Shaping an antibody interface against a NinB family protein

A lone tryptophan, set in a helix among leucine, isoleucine and phenylalanine side chains, is the most distinctive residue of the site considered here. It belongs to a NinB family protein from Hyphomicrobiales, and its oily surroundings border a helical surface rich in charged residues. The binder is an antibody Fv with a heavy and a light chain. All structures and effects on binding come from computation, and none is measured.

Target sequence: MSDRFVDTEQARQMLILFIQAQKLPFTATLAPGKHRTTAQNRLQRKWMTEIAEQMPDEKAEYWRGYCKLRFGVPMLRAENEEFRAKYDAVVKPLSYEQKIAIMSEPLDLPVTRIMTTKQKTAYLDEIFRHFSEQGVILTIPDDPSLIGQPERRKVA

Starting antibody: VH: EVQLVESGGGLVQPGRSLRLSCAASGFNFGLYEMHWVRQAPGKGLEWVSGIKPLFDTTGYADSVKGRFTISRDNAKNSLYLQMNSLRAEDTALYYCAKLKFSPDDGSYFFDVWGQGTMVTVSS VL: DIQMTQSPSSVSASVGDRVTITCRATQGISSNLAWYQQKPGKAPKLLIYAASSLQSGVPSRFSGSGSGTDFTLTISSLQPEDFATYYCQQSYDEPFTFGGGTKVEIK

Co-folded model of the target and the binder:
């Protein structure tokens, strides 16, 4: 499976040549948007796995819900008045266990999906700091600046 | 004890360059977003630049964009500001400041400041 | 950019007076506002974060209120050590901007 970010006319032409060289049949998906979001989501998923490996009392899905509740919700509540009003009326009164349950699959309350790119970068920074201070080792990409900036994927 | 100590200020002519340093101690420097804030003599506070801890994302005030470059060396617990093409209006006391996040409130603020280093740009 | 308008620019007051300082943002910043105290020759010191949360070690006579665009710092009973300049600062979006300052002076 190949994943290509196309932000220039040259990159578009290279994608066309790649498609022309592929053997039929194949499936292709085009999505509008910023490749940076995909890289951030992959990093977050990797970190949830690494946390669960080093803090094995809970699974990766629990830690994903924990991070959404501890860091994501405060960021959204601070910057999104509609989210704050509805969250505080409906979710805030719930028990901790109920809050974690709605942050996780299958309910999966939208938190990171409605964050801006700046909020998502800040969210990753706070996750990293929180677990690093507890002695958890999280893997940083070879070029971490690409996670916080638009990224041009290189063809291998 | 958390401390930030700036250095590298001085008297320079317009158009010249200067490099400021901020030595950090008492906290895990590499985990925190760091900023420069300046104060012209007798004037208020002006944000200059910031740098995130992990992803080398930087921000600049419009008045310095293209002339100043913020950087960090986490191994040396040090923050830097390279100031090129200096102008008289860059004359100020330059503070290094640590950004903190409150999970309870979801907000950021500068919890620790250095003493400042003075930059004077004059013919 | 978000501009912060602070008033008054100065206040002449006596020990024991109640002092109120206001700060207005040009757009909504929710509660992303901090207040700093600065004494002559010293760095700013954090007093209030998140509009109303008191920093550790700051006397309870300092309080902050407001949300959205309008914010207030109140000193309930002014003490000799409170004569200083006070700045508000928004942390909602870069560039982080400060109010123009309010100098609290001895009457």
């Amino acid at each position: 499976m190949s994943d290509r970010f196309v932000d220039t006319e040259q990159a578009r032409q290279m994608l066309i040549l790649f498609i022309q060289a592929q053997k039929l049949p194949f499936t292709a998906t085009l999505a509008p948007g910023k490749h940076r979001t995909t890289a951030q989501n992959r990093l977050q998923r990797k970190w949830m796995t690494e946390i669960a490996e080093q803090m094995p009392d809970e699974k990766a899905e629990y830690w994903r819900g924990y991070c959404k509740l501890r860091f994501g919700v405060p960021m959204l509540r601070a910057e999104n008045e509609e989210f704050r009003a509805k969250y505080d009326a409906v979710v805030k009164p719930l028990s901790y266990e109920q809050k974690i349950a709605i942050m996780s699959e299958p309910l999966d309350l939208p938190v990171t999906r409605i964050m801006t790119t700046k909020q998502k970068t800040a969210y990753l920074d706070e996750i990293f700091r929180h677990f690093s201070e507890q002695g958890v080792i999280l893997t940083i990409p070879d070029d971490p600046s690409l996670i916080g900036q638009p990224e041009r994927r290189k063809v291998a | 004890e958390v401390q930030l100590v700036e250095s590298g200020g001085g008297l320079v002519q317009p158009g010249r360059s200067l490099r400021l340093s901020c030595a950090a101690s008492g906290f895990n420097f590499g985990l925190y977003e760091m900023h420069w804030v300046r104060q012209a003599p007798g004037k208020g506070l002006e944000w200059v630049s910031g740098i995130k801890p992990l992803f080398d994302t930087t921000g600049y005030a419009d008045s310095v964009k293209g002339r100043f470059t913020i950087s960090r060396d986490n191994a040396k617990n040090s923050l830097y500001l390279q100031m090129n093409s200096l102008r008289a209006e860059d004359t100020a006391l330059y503070y290094c400041a640590k950004l903190k996040f409150s999970p309870d409130d979801g907000s950021y603020f500068f919890d620790v400041w250095g003493q400042g280093t003075m930059v004077t740009v004059s013919s | 950019d978000i501009q912060m308008t602070q008033s008054p620019s100065s206040v002449s007051a006596s020990v024991g007076d109640r002092v109120t300082i206001t700060c207005r943002a040009t757009q909504g910043i929710s509660s992303n506002l901090a207040w700093y105290q600065q004494k002559p020759g010293k760095a700013p010191k954090l007093l209030i974060y998140a509009a109303s949360s008191l920093q550790s070690g700051v006397p309870s006579r300092f309080s902050g209120s407001g949300s959205g665009t309008d914010f207030t710092l109140t000193i309930s009973s002014l003490q000799p050590e409170d004569f200083a300049t006070y700045y508000c600062q928004q942390s909602y979006d870069e560039p982080f901007t400060f109010g123009g300052g309010t100098k609290v002076e001895i009457k």

Residues are numbered sequentially along each chain, without an antibody numbering scheme. Antibody residues are labelled heavy or light, and all others belong to the target.

In the starting model, heavy Leu54 rests against that tryptophan, Trp47, and against Phe128, while heavy Phe55 meets Leu43 and Ile147. Heavy Leu31, Tyr32, Lys52 and Tyr108 line the helix carrying Asp125, Glu126, Arg129 and Glu133. The light chain reaches Ala78, Glu79 and Lys118.

The first mutant combines heavy L31Y and T57S, and the modelled interface deteriorates sharply. Heavy Leu31 in CDR-H1 originally lies across Phe128, Arg129, Ser132 and Glu133, while heavy Thr57 in CDR-H2 only grazes Gly148 and Gln149. The mutant cannot be placed reliably on the target, so there are no new contacts to inspect, and neither swap can be blamed individually.

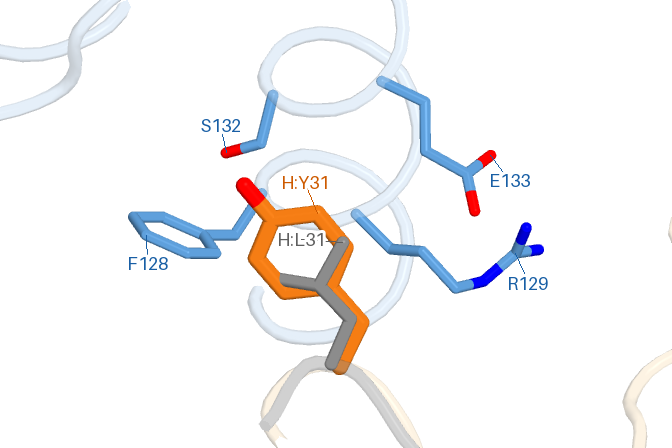
Heavy L31Y overlaid on the earlier pose, with the old side chain in gray, the new one in orange and target Phe128, Arg129, Ser132 and Glu133 in blue. In every panel, a dashed line is a polar contact in that particular model; the text counts only contacts that most of the models share.

Heavy F101Y, in CDR-H3, is predicted to be strongly deleterious. The phenylalanine sits against Met75 and Glu126, and with tyrosine no dependable binding position emerges. The only addition is a hydroxyl, which suggests that this spot has little room for a polar group at the tip of the ring. The starting design remains the best design so far.

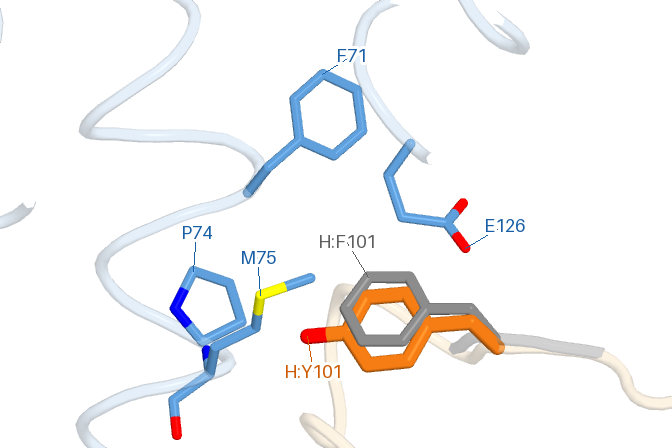
Heavy F101Y overlaid on the earlier pose, beside target Phe71, Pro74, Met75 and Glu126.

With heavy E33W, K52R and T57S plus light S30Y, predicted binding is stronger. Light Ser30 in CDR-L1 offered a hydrogen bond to the Ala78 backbone, whereas tyrosine lies over Ala78 and Glu79 and bonds to the Glu79 backbone. Heavy Arg52 keeps the lysine's contact with Thr121 and its salt bridge to Asp125. Heavy position 33 makes no lasting contact before or after, and heavy Ser57 just brushes Ile147. Nearby, heavy Leu54 gains Leu124 and Asp125, and heavy Tyr108 gains Ala122. The added ring surface is a plausible contributor, but the credit belongs to the set, and all four swaps carry forward.

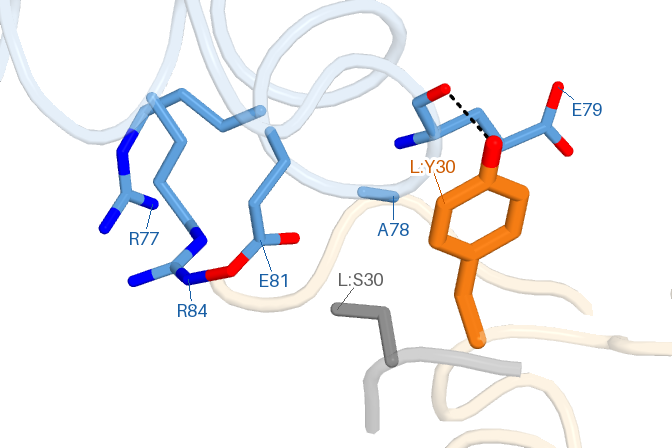
Light S30Y beside target Arg77, Ala78, Glu79, Glu81 and Arg84.

A mutant carrying heavy Y32L, L54F and G106D with light Y92F is predicted to bind far more weakly. Its placement is too uncertain to read, but we can see what is at stake. Leucine cannot make heavy Tyr32's hydrogen bond to Glu133. Phenylalanine must fit where heavy Leu54 nestles among Trp47, Leu124, Phe128 and Ile140. Aspartate adds charge near Pro74 and Met75, and light Tyr92, which lies against Glu79, loses its hydroxyl. Any of these could matter, and none is kept.

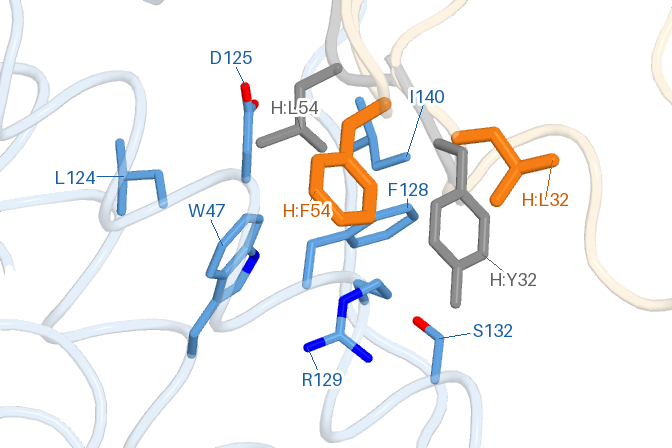
Heavy L54F and Y32L overlaid on the earlier pose, near target Trp47, Leu124, Phe128 and Arg129.

Next come heavy P53I, S57E and P103F with light D93E, and the modelled interface deteriorates. Several new contacts look attractive. Heavy Ile53 adds Phe128, heavy Glu57 forms a salt bridge with Arg36, and heavy Phe103 reaches Phe71 and Glu126. However, light Glu93 loses the aspartate's salt bridge to Lys118, heavy Phe55 leaves Leu43 and Ile147, and heavy Tyr108 lies less closely against Glu126. The new contacts apparently do not repay the loss of established ones, and the mutant is dropped.

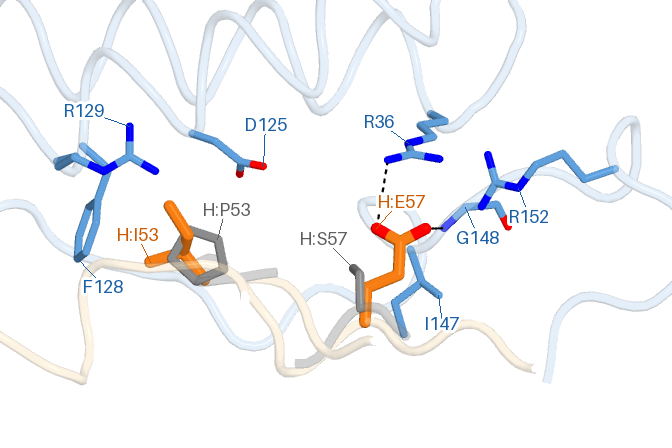
Heavy S57E and P53I with target Arg36, Asp125, Phe128, Ile147 and Gly148.

Pairing heavy L31Y with D105E is predicted to be beneficial. Heavy Tyr31 covers the same stretch as leucine, from Phe128 to Glu133, where a broad ring suits the aromatic and long polar side chains. Heavy Asn28 and Tyr32 now also rest against Glu133. Heavy Glu105, like the aspartate it replaces, only skims Pro74 and Ala78, though it also approaches Arg84. Both swaps join the best design so far. Notice that both swaps of the first mutant are now present, so their effect evidently depends on the surrounding sequence.

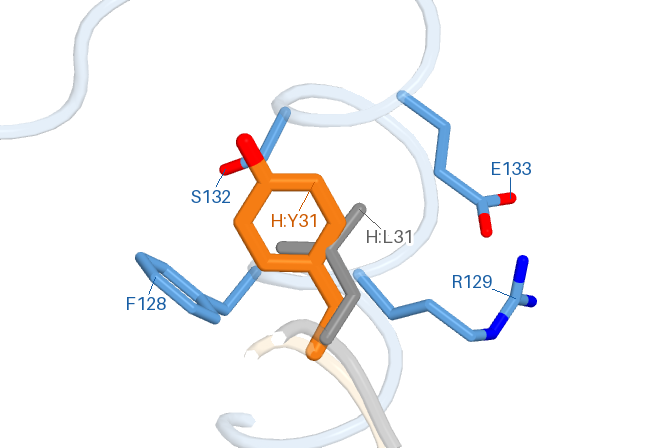
Heavy L31Y against target Phe128, Arg129, Ser132 and Glu133.

After the single swap heavy Y32K, predicted binding is much weaker. Tyrosine lies along Arg129 and hydrogen-bonds to Glu133. Lysine makes a salt bridge with Glu133, but it also brings a positive charge close to Arg129. Repulsion and the loss of the ring probably outweigh the new pairing. A charged swap has to suit all its neighbours, and this one is discarded.

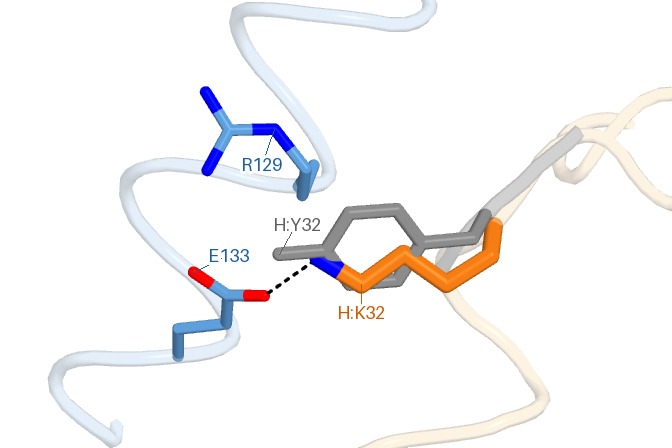
Heavy Y32K beside target Arg129 and Glu133.

Heavy G106L in CDR-H3 makes the modelled interface deteriorate severely. Glycine makes only glancing contact here, while leucine presses against Pro74 and Ala78, and heavy Pro103 gains Phe71. Yet heavy Asn28 and Tyr32 lose packing with Glu133, as does heavy Tyr108 with Glu126. A side chain here may wedge the antibody away from that helix, or the loop may need glycine's flexible backbone. Glycine stays.

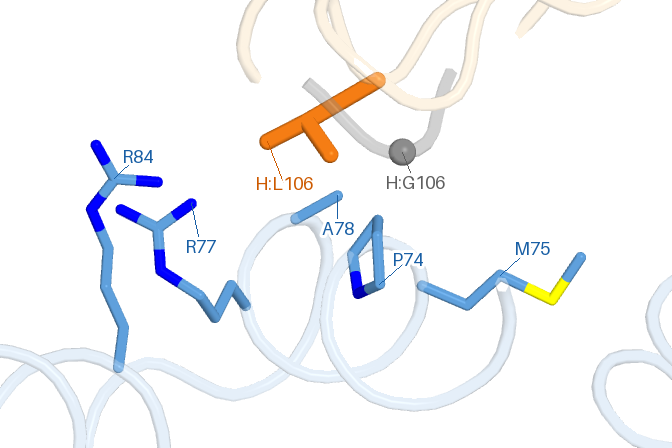
Heavy G106L near target Pro74, Met75, Arg77 and Ala78.

The mutant with heavy F29L is predicted to bind more tightly. Neither side chain at this CDR-H1 position holds a contact with the target. Elsewhere, heavy Pro53 gains Phe128 and heavy Asn28 loses Glu133. These small changes do not clearly explain the result, although the smaller residue may let the loops settle differently. This mutant becomes the best design so far.

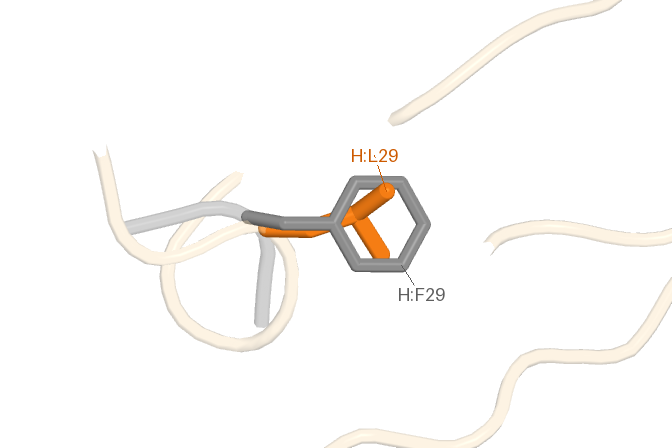
Heavy F29L, with no target residue close enough to be drawn.

Changing CDR-H2 by heavy R52H leaves predicted binding far weaker. Arginine lies against Thr121 and forms a salt bridge with Asp125. Histidine manages a hydrogen bond to Asp125 but loses Thr121, and heavy Pro53 slips off Phe128. Lysine and arginine both make the bridge, so the position appears to need reach and positive charge, which the short, mostly neutral histidine lacks. Arginine is retained.

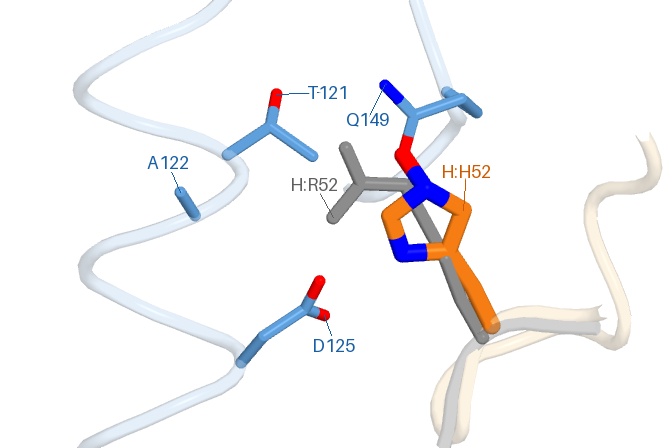
Heavy R52H beside target Thr121, Ala122 and Asp125.

Together, heavy R52A, P53R, S57F and Y108L are predicted to be highly deleterious. No trustworthy complex emerges. Alanine cannot bridge to Asp125, and leucine cannot reproduce heavy Tyr108's hydrogen bond to Glu126. Large side chains also replace heavy Pro53, which sits against Asp125 and Phe128, and heavy Ser57, which by now bonds to the Gly148 backbone. Lost polar anchors and crowding are both possible causes, and the set is rejected.

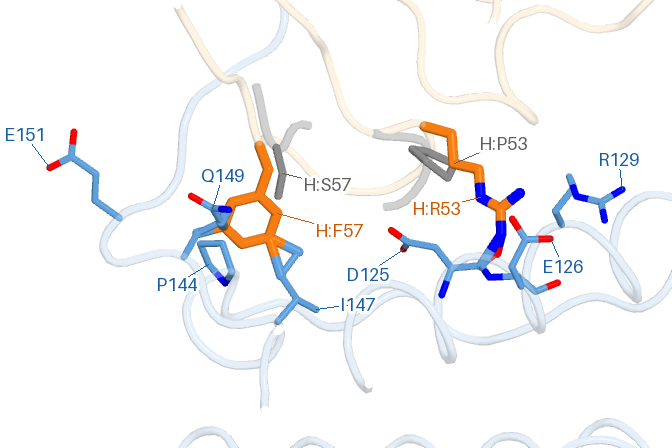
Heavy P53R and S57F near target Asp125, Glu126, Arg129, Ile147 and Gln149.

For heavy P53N, L54M and F55Y with light Y92R, the modelled interface deteriorates greatly. The antibody shifts, and the tip of CDR-H2 leaves the hydrophobic patch around Trp47 and Ile140. Heavy Asn53 has no stable partner, heavy Met54 and Tyr55 land on the target's Met55, and light Arg92 ends up near the like charge of Arg129. Heavy Tyr31 also loses Phe128 and Arg129. A more polar loop tip may hold the patch poorly, though the swaps cannot be separated. None carries forward.

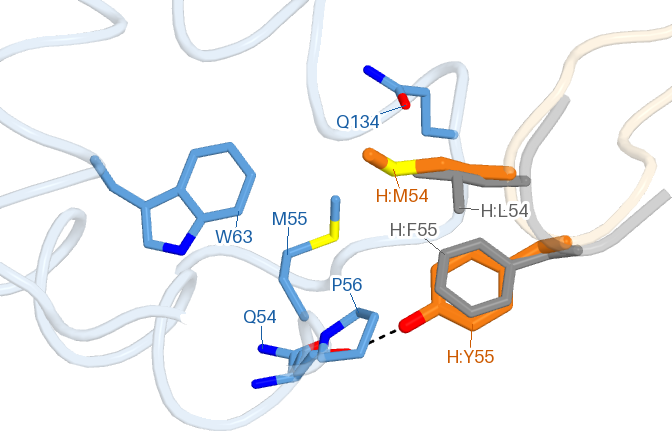
Heavy F55Y and L54M, with the old binder overlaid on the new pose, near target Gln54, Met55, Pro56 and Trp63.

Predicted binding is also much weaker with heavy Y31L, F55L, F101E and G106H. The model finds no convincing placement. The swaps remove rings that rest on Phe128, on Ile140, Leu146 and Ile147, and on Phe71 and Met75, the last replaced by a charge. Heavy position 106 again loses its glycine. The loss fits a need for hydrophobic cover without identifying one culprit, and the best design so far stands.

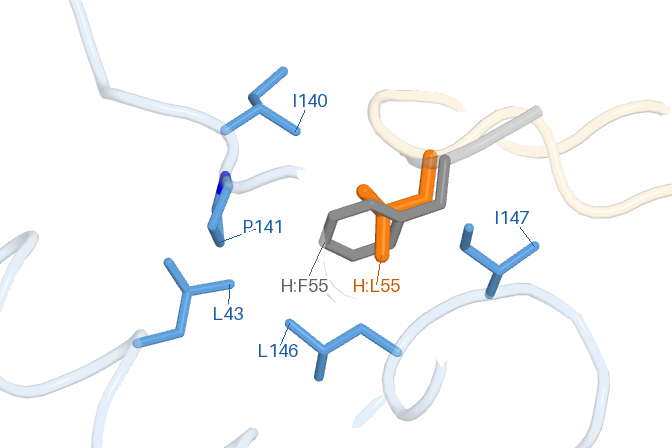
Heavy F55L overlaid on the earlier pose, among target Leu43, Ile140, Pro141, Leu146 and Ile147.

Heavy F55W is predicted to be neutral. Tryptophan keeps the phenylalanine's contacts with Ile140, Leu146 and Ile147, adds Leu43 and Pro141, and hydrogen-bonds to the Pro141 backbone. The patch seems to have room for a larger ring, but the contacts do not explain why it brings no gain. Phenylalanine stays.

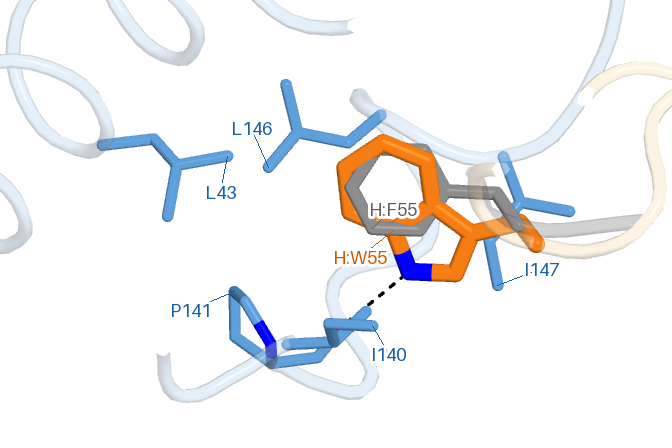
Heavy F55W among target Leu43, Ile140, Pro141, Leu146 and Ile147.

With heavy F101M and P103A plus light N32R and Y92S, predicted binding is about the same. The pose shifts. Heavy Met101 holds Met75 and Glu126 but loses Phe71, and heavy Ala103 stays peripheral. Light Arg32 forms a salt bridge with Glu79, which light Ser92 no longer touches, and heavy Glu105 pairs with Arg84. Meanwhile, heavy Tyr108 gives up Ala122 and Glu126. Gains and losses appear to cancel, and the swaps are not adopted.

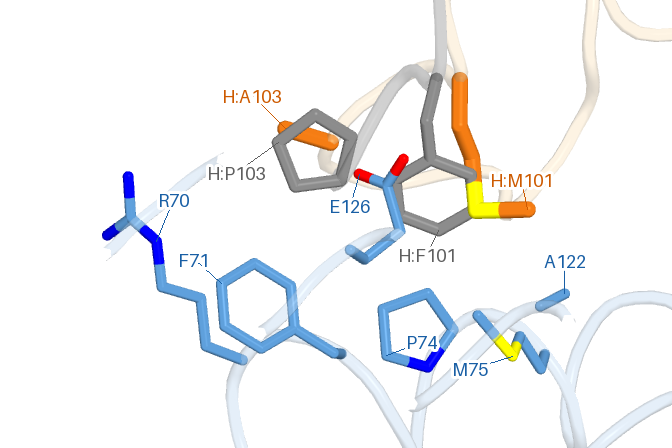
Heavy F101M and P103A near target Arg70, Phe71, Pro74, Met75 and Glu126.

The best design overall is therefore the one completed by heavy F29L. It also carries heavy L31Y, E33W, K52R, T57S and D105E, and light S30Y. It is predicted to bind far more tightly than the start, with a confidently modelled interface.

Final antibody: VH: EVQLVESGGGLVQPGRSLRLSCAASGFNLGYYWMHWVRQAPGKGLEWVSGIRPLFDSTGYADSVKGRFTISRDNAKNSLYLQMNSLRAEDTALYYCAKLKFSPDEGSYFFDVWGQGTMVTVSS VL: DIQMTQSPSSVSASVGDRVTITCRATQGIYSNLAWYQQKPGKAPKLLIYAASSLQSGVPSRFSGSGSGTDFTLTISSLQPEDFATYYCQQSYDEPFTFGGGTKVEIK

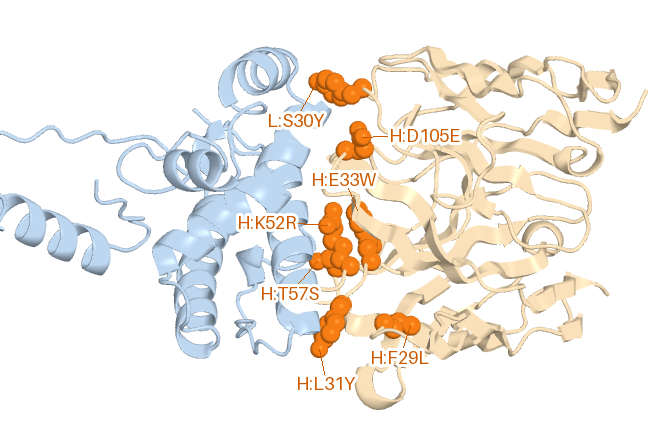
The final complex, with the target in pale blue, the antibody in pale orange and the side chains that differ from the start as orange spheres.

Against this target, the predictions favor nonpolar side chains in two regions. Heavy Leu54 and a large ring at heavy 55, phenylalanine or tryptophan, cover the patch running from Trp47 to Ile147. Heavy Phe101 meets Phe71 and Met75, where methionine is tolerated alongside other swaps. Along the charged helix, they favor tyrosines at heavy 31, 32 and 108, and a long positive side chain at heavy 52 for Asp125. The favored light chain places tyrosines at 30 and 92 around Glu79, with light Asp93 paired to Lys118.

The predictions argue against a positive charge beside Arg129, a polar group at heavy 101, a short side chain at heavy 52 and bulk in place of heavy Gly106. Extra contacts count for little when they displace these anchors, while a supporting position such as heavy 29 can improve the modelled interface without touching the target.